Client: The target is 5-hydroxyisourate hydrolase from Pseudomonadota: MADTQPGSGRLTTHVLDTARGVPARDLELVLHRLEGDRRELAGEGRTNHDGRCDAPLLDGAAFRHGTYEITFFCGPYFDAQGVAPAQPKFLDDVVIRFGISEDRHYHVPLLLSPFGYSTYRGS

The starting antibody Fv is: VH: QVQLVQSGAEVKKPGSSVKVSCKASGGSSNDYAISWVRQAPGQGLEYLGEVIIIDGTTNYNKKFKGRVTITADKSTSTAYMELSSLRSEDTAVYYCARRRYYRGHYINLSYYWGQGTMVTVSS VL: DVVMTQSPLSLPVTLGQPASISCRSSQSLVDSNGNNLLNWFQQRPGQSPRRLIYKAQKLESGVPDRFSGSGSGTDFTLKISRVEAEDVGVYYCMQDLQKVHTFGQGTKLEIK

A model of the two together, with the target as the first chain:
């Protein structure tokens, strides 16, 4: 397989609260890089008022090809909004596994509601 | 909202034991560690140890080896700290604190403290 | 054990003026990913501690941006750009590179 190309790509995300029609502010998330059975913690972030992290989750030398997971800690976000009080929640931690195979910008957003979510590779 | 609620103040005799509880409320996940920190009157903070809730793994300050036992009951989201063979110098406020432990890593996005439990050791 | 040393231990400050607190560790706090695993906590009179800064320079959610952290390796600084009345309390640095965490002695900030 081709080696990771340092320094030229980046990884970003954006969280939209589709039930409320607004960006999901103050939502915590983490990024892991998967290597065989191991998970390396590669980043962590909190969404700002626009539903975005203030810095890319990966950029520069940290940007490498491989298999990744973003975990969005949606439960505490829902609690802060006063919605979905049931325990356990239907959606609590939302995990998206994806691959980076090219040296380019990857945008992996989350469209989120208490009972559904979508993701896609954006542009 | 995640809140940590500790058991009430205790007055104990030297040589006895005390067990302090720390209950997380408002959260739905067991992906965290509970640590214990004490503060003697007029003194600074001193770390006692921790328990990782999901699997019961503990890490202790060796200064307290053999006297401190930290346990967890994940069905009730409650951690316990027991200190045995009490001495007058164990008089302190005992705090629990919580942060996320997810997939083998401490996640540094949030750090919550309990209200503290005063333990007074006197004859 | 990692020894954490703070200075000064007592810090009288005039309202509206800057304050600076130093913390030194007996060994490097840099982890394998290049992060400095140093936290700053504030304890207001009669309250539980709260975290202000993690990873030496990252601001905790809800903490005013007049607080900032800097430094690397073994030498770290907490700064308050303009001290306000609610900043009175004791400030602690804490390393979490080792599983058994250790705190500095604390710095008592007072309004003079």
């Amino acid at each position: 397989m081709a080696d990771t190309q340092p320094g030229s790509g980046r990884l970003t995300t954006h969280v939209l609260d589709t039930a409320r029609g607004v960006p999901a502010r103050d939502l915590e998330l983490v990024l892991h890089r998967l290597e065989g059975d191991r998970r390396e913690l590669a980043g962590e972030g909190r969404t700002n008022h626009d539903g975005r992290c203030d810095a890319p989750l990966l950029d520069g030398a940290a940007f490498r090809h491989g298999t990744y997971e973003i975990t969005f800690f949606c439960g505490p976000y829902f609690d802060a909004q006063g919605v979905a009080p049931a325990q356990p929640k239907f959606l609590d931690d939302v995990v998206i596994r994806f691959g980076i195979s090219e040296d380019r910008h990857y945008h992996v957003p989350l469209l989120l509601s208490p009972f559904g979510y979508s993701t896609y590779r954006g542009s | 909202q995640v809140q940590l609620v500790q058991s009430g103040a205790e007055v104990k005799k030297p040589g006895s034991s005390v067990k302090v509880s720390c209950k997380a409320s408002g959260g739905s996940s067991n992906d965290y560690a509970i640590s214990w920190v004490r503060q003697a009157p007029g003194q600074g903070l001193e770390y006692l140890g921790e328990v990782i809730i999901i699997d019961g793994t503990t890490n202790y300050n060796k200064k307290f080896k053999g006297r401190v036992t930290i346990t967890a009951d994940k069905s009730t989201s409650t951690a316990y700290m027991e200190l045995s063979s009490l001495r007058s110098e164990d008089t302190a406020v005992y705090y629990c604190a919580r942060r996320r432990y997810y997939r083998g890593h401490y996640i540094n996005l949030s750090y919550y403290w309990g209200q503290g439990t005063m333990v007074t050791v006197s004859s | 054990d990692v020894v954490m040393t703070q200075s000064p231990l007592s810090l009288p400050v005039t309202l509206g003026q800057p304050a600076s607190i130093s913390c030194r560790s007996s060994q490097s706090l840099v982890d394998s990913n290049g992060n400095n695993l140093l936290n700053w906590f504030q304890q207001r009179p009669g309250q539980s501690p709260r975290r202000l800064i993690y990873k030496a320079q990252k601001l905790e959610s809800g903490v005013p941006d007049r607080f900032s952290g800097s430094g690397s390796g073994t030498d770290f600084t907490l700064k308050i750009s303009r001290v306000e009345a609610e900043d009175v309390g004791v400030y602690y640095c804490m390393q979490d590179l080792q599983k058994v965490h250790t705190f500095g002695q604390g710095t008592k900030l007072e309004i003079k």

Consultant: All structures and outcomes here are computed predictions, not measurements.

Client: Numbering each chain sequentially, I'm thinking about heavy-chain R103G. Worth it?

Consultant: Not for binding; no change is expected. In CDR-H3, the arginine lies against target H32 and R39 and forms a salt bridge with target E69. Glycine only grazes H32, and the bridge from light-chain E60 to target R46 also goes. Removing a positive charge beside R39 may offset those losses. The starting design remains the parent.

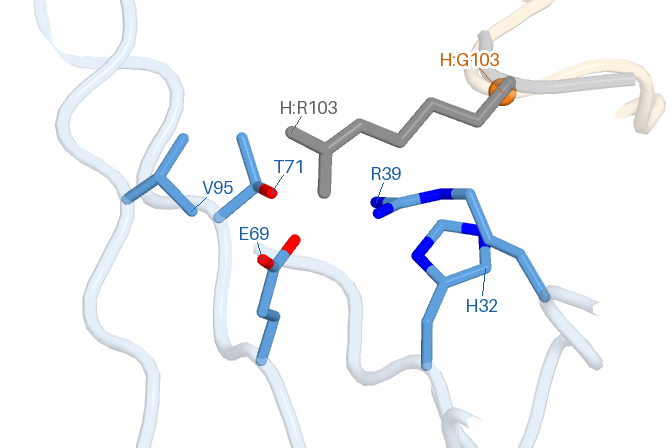
Heavy-chain R103G, with the old side chain gray, the new residue orange, and target residues including H32, R39 and E69 blue. Dashes in these pictures mark polar contacts in a single prediction; the discussion ignores those that don't recur across predictions.

Client: How does heavy-chain Y102M stack up against the parent?

Consultant: Roughly level in predicted binding, so the parent stays. This CDR-H3 tyrosine covers target V30, H32, T71 and F73 and hydrogen-bonds to T71. Methionine keeps only F73. Elsewhere, heavy-chain N108 gains a hydrogen bond to target E44, while light-chain E60 loses its bridge to target R46. Hydrophobic contact with F73 may be enough here.

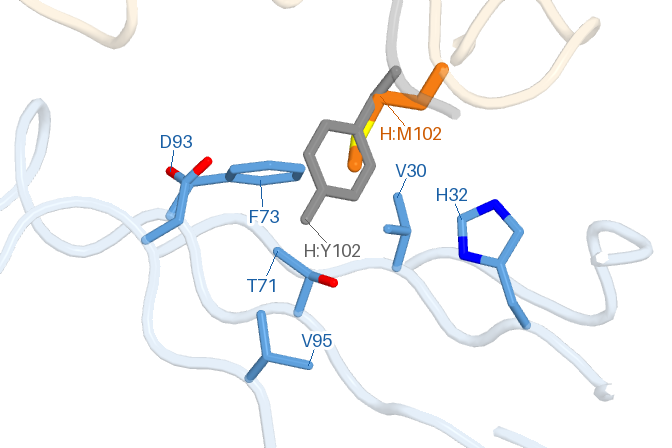
Heavy-chain Y102M with target V30, H32, T71 and F73.

Client: Evaluate the effect of heavy-chain Y102A on affinity.

Consultant: Predicted affinity decreases. The variant cannot be placed reliably on the target, so its contacts are unknown. Since methionine is tolerated, alanine is probably too short to cover the patch around target F73.

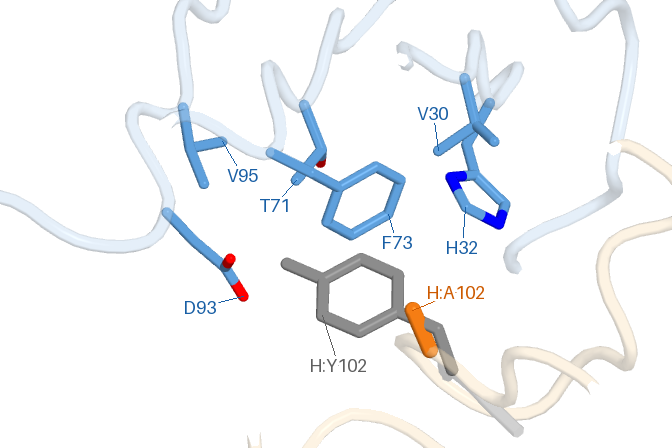
Heavy-chain Y102A with target V30, H32, T71 and F73.

Client: Consider heavy-chain L109P. Does it raise, lower or preserve binding?

Consultant: It is predicted to lower it sharply. The CDR-H3 leucine rests against target E28, E44 and G45 and makes a backbone hydrogen bond to target R46. With proline, no trustworthy bound arrangement emerges. Proline restricts the backbone and lacks an amide hydrogen, so it may spoil the loop's fit against these strands.

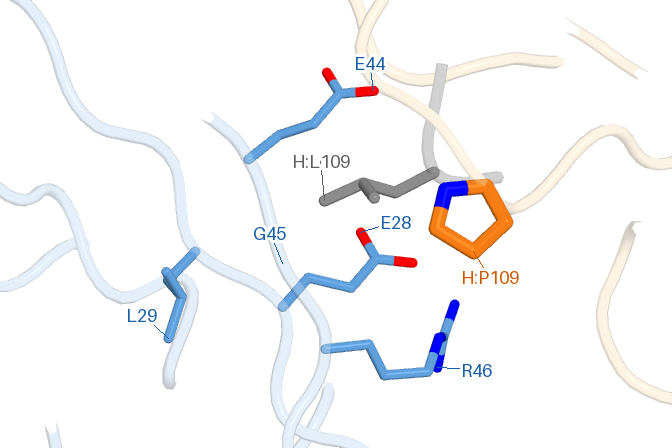
Heavy-chain L109P with target E28, E44, G45 and R46.

Client: Is heavy-chain R100N predicted to strengthen or weaken binding?

Consultant: Predicted to weaken it greatly. This CDR-H3 arginine leans on target F73. Asparagine may be too short and polar to do the same, though the variant's position is too uncertain to show that.

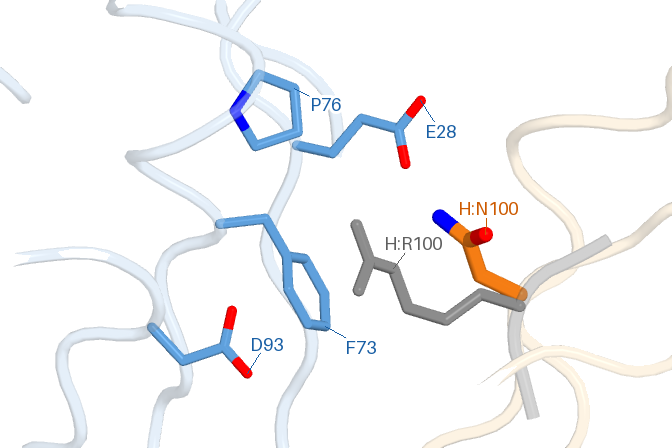
Heavy-chain R100N with target E28, F73, P76 and D93.

Client: I'm thinking about light-chain N33K. Worth it?

Consultant: Probably, yes. A gain in binding is predicted. The CDR-L1 asparagine only brushes target E40 and L41, whereas lysine forms a salt bridge with E40 and a hydrogen bond to the L41 backbone. Its reach and positive charge plausibly suit this acidic spot. This variant becomes the parent.

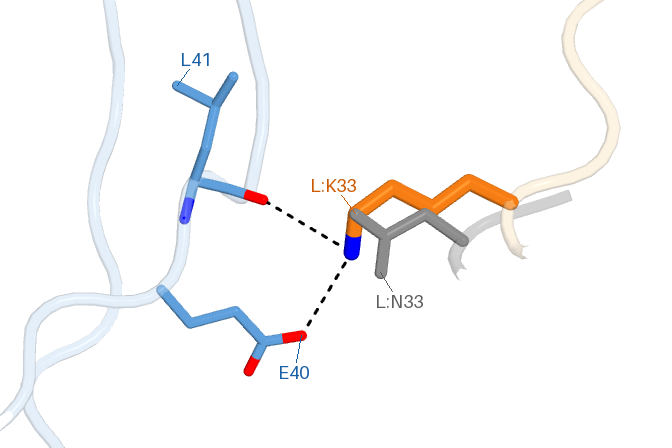
Light-chain N33K with target E40 and L41.

Client: How does heavy-chain R100M compare with that parent?

Consultant: Behind it in predicted binding. Methionine keeps the contact with target F73, but heavy-chain R103 comes away from target H32, and light-chain E60 and S61 lose their contacts with target R46. Touching F73 seems insufficient; arginine may also help hold the wider interface in place.

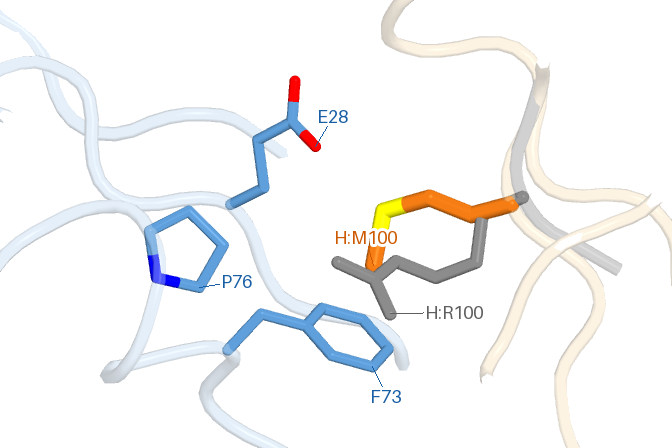
Heavy-chain R100M with target E28, F73 and P76.

Client: What is the effect of heavy-chain D31E on affinity?

Consultant: Computed affinity increases, and the substitution is carried forward. Both acids place a negative charge from CDR-H1 near target D93, so the contacts don't explain the gain. The longer glutamate might have more freedom to ease the repulsion.

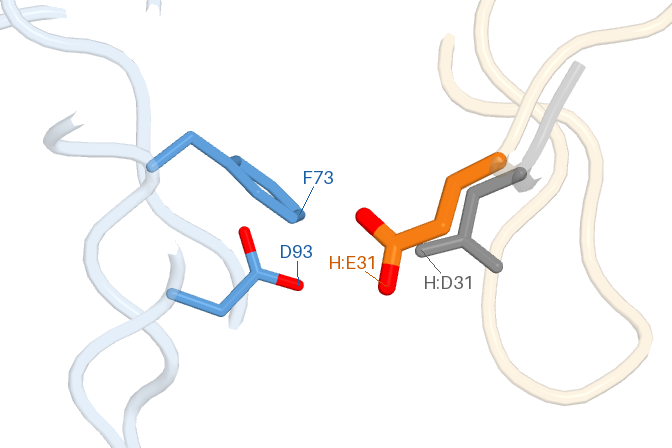
Heavy-chain D31E with target F73 and D93.

Client: Consider light-chain D96L. Does it raise, lower or preserve binding?

Consultant: Raises it, by prediction, so it joins the parent. Neither residue at this CDR-L3 position makes a consistent contact with the target. However, the salt bridge from light-chain K33 to target E40, which comes and goes between variants, returns. Removing a negative charge may help indirectly by freeing that lysine or settling the loops.

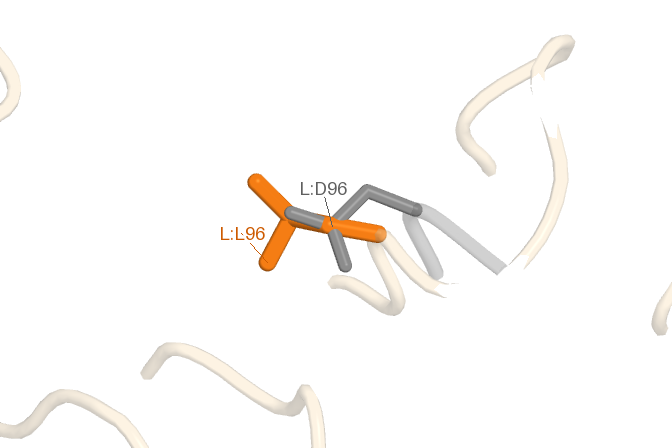
Light-chain D96L, with no target residue near enough to draw.

Client: Is heavy-chain I107L predicted to strengthen or weaken binding?

Consultant: Predicted to weaken it. The CDR-H3 isoleucine sits on hydrophobic target V30 and L41. Leucine keeps both and adds target F73, while heavy-chain N108 gains a backbone hydrogen bond to target E44. Those additions leave the decline unexplained; isoleucine's branching near the backbone may suit the loop better.

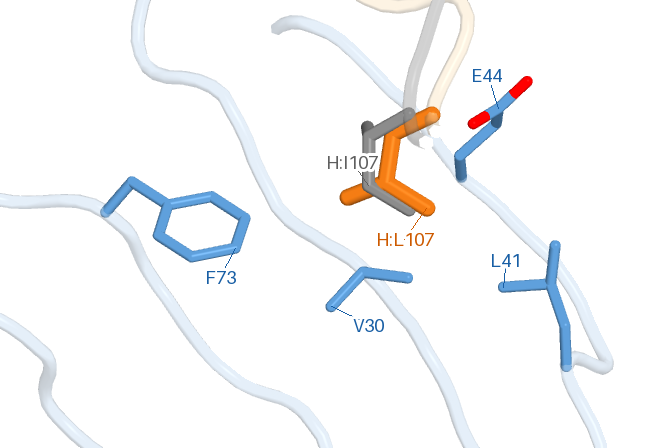
Heavy-chain I107L with target V30, L41, E44 and F73.

Client: Would heavy-chain S110A be worth it?

Consultant: Probably not; binding is predicted to fall. This CDR-H3 serine hydrogen-bonds to target E28. Alanine lacks the hydroxyl and scarcely meets E28, so the likely cost is leaving that carboxylate without its partner.

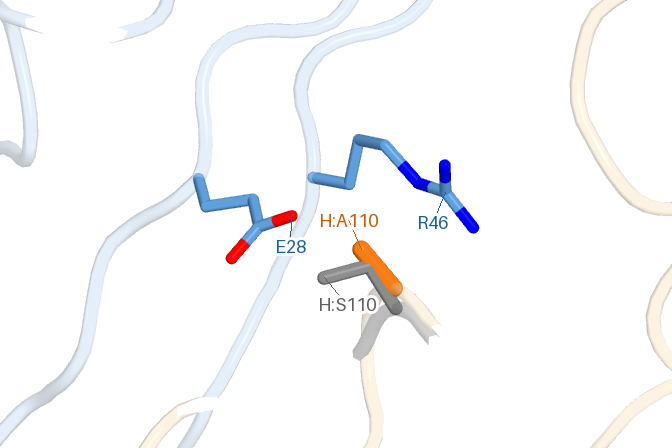
Heavy-chain S110A with target E28 and R46.

Client: How does light-chain K33R stack up against the parent?

Consultant: Roughly level in modelled binding. Arginine trades lysine's salt bridge with target E40 for packing against target L41 and A42. A long, positive side chain apparently has more than one way to serve here. The parent keeps lysine.

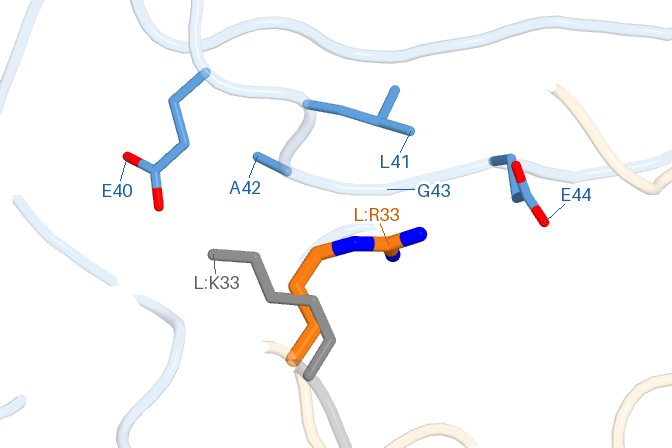
Light-chain K33R with target E40, L41 and A42.

Client: Evaluate the effect of heavy-chain R103Q on affinity.

Consultant: Predicted affinity decreases. Glutamine touches and hydrogen-bonds to target R39, but gives up arginine's contact with target H32 and bridge to target E69. Light-chain K33 also loses its bridge to target E40. Glycine sheds the E69 bridge without penalty in the first round, on a different parent, so that loss alone is a doubtful explanation.

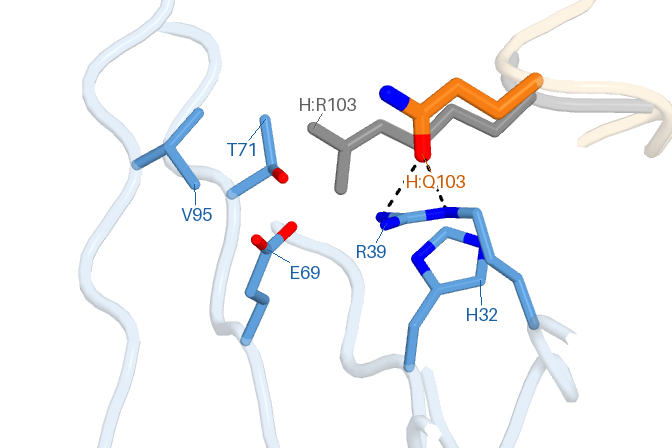
Heavy-chain R103Q with target H32, R39 and E69.

Client: Does heavy-chain H105S raise, lower or preserve binding?

Consultant: It is expected to preserve it. Histidine and serine both contact target L41 from CDR-H3, and heavy-chain S28 picks up a hydrogen bond to target D92. The ring seems dispensable, but without a gain the parent is unchanged.

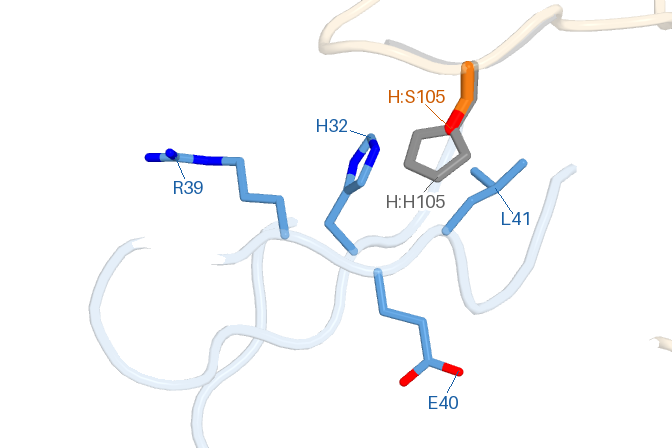
Heavy-chain H105S with target H32, R39, E40 and L41.

Client: Is heavy-chain S29T predicted to strengthen or weaken binding?

Consultant: Neither; predicted binding stays about the same. The CDR-H1 serine has no lasting target contact, and threonine just skims target D92 and D93, probably too lightly to matter. Serine stays.

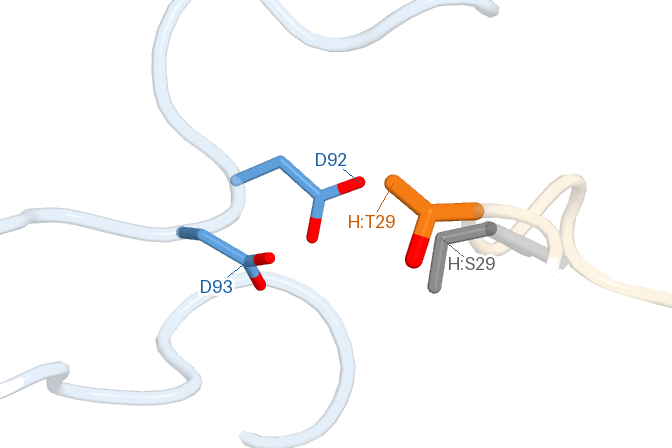
Heavy-chain S29T with target D92 and D93.

Client: I'm thinking about heavy-chain S28T. Worth it?

Consultant: Not for binding; no change is expected. On this parent, either CDR-H1 residue only grazes Q87 in a target loop, so the extra methyl group seems to have little to work with. The substitution is not kept.

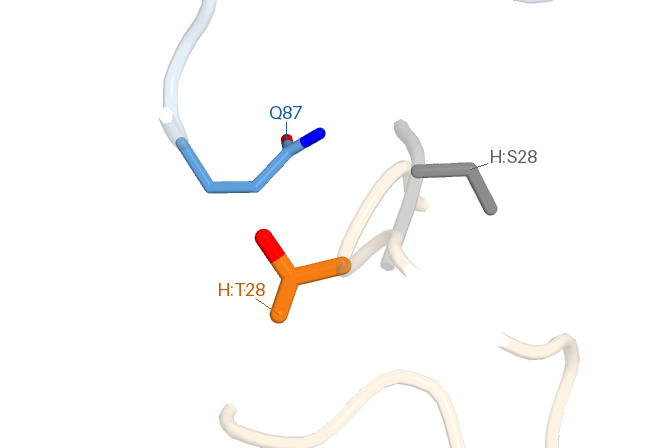
Heavy-chain S28T with target Q87.

Client: Which design comes out best overall?

Consultant: The one carrying light-chain N33K + heavy-chain D31E + light-chain D96L. It is predicted to bind far better than the start, with a confidently modelled interface: VH: QVQLVQSGAEVKKPGSSVKVSCKASGGSSNEYAISWVRQAPGQGLEYLGEVIIIDGTTNYNKKFKGRVTITADKSTSTAYMELSSLRSEDTAVYYCARRRYYRGHYINLSYYWGQGTMVTVSS VL: DVVMTQSPLSLPVTLGQPASISCRSSQSLVDSKGNNLLNWFQQRPGQSPRRLIYKAQKLESGVPDRFSGSGSGTDFTLKISRVEAEDVGVYYCMQLLQKVHTFGQGTKLEIK

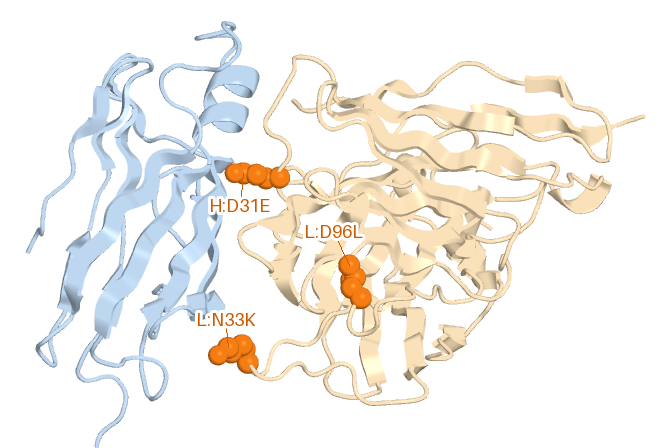
The whole final complex, with the target pale blue, the binder pale orange and side chains that differ from the start as orange spheres.

Client: What does this target want from a binder?

Consultant: The predictions favor a CDR-H3 fitted closely to the target's strands. On the heavy chain, that means arginine at 100 and a sizeable hydrophobic residue, tyrosine or methionine, at 102, both against target F73. It also means isoleucine at 107 over target V30 and L41, leucine at 109 with its backbone bond to target R46, and a serine hydroxyl at 110 for target E28. Heavy-chain 103 is less clear, with arginine level with glycine on one parent and ahead of glutamine on another.

Around that core, they favor a long, positive side chain at light-chain 33 near target E40 and L41. Glutamate at heavy-chain 31 and leucine at light-chain 96 each do better than aspartate, for uncertain reasons. Light-chain K55 and E60 form salt bridges with target E44 and R46, though no round tests them, and heavy-chain 28, 29 and 105 tolerate the substitutions tried.

The predictions argue most strongly against proline at heavy-chain 109 and asparagine at heavy-chain 100. They also disfavor heavy-chain R100M, Y102A and S110A, and even the conservative heavy-chain I107L, where added contacts come with weaker predicted binding.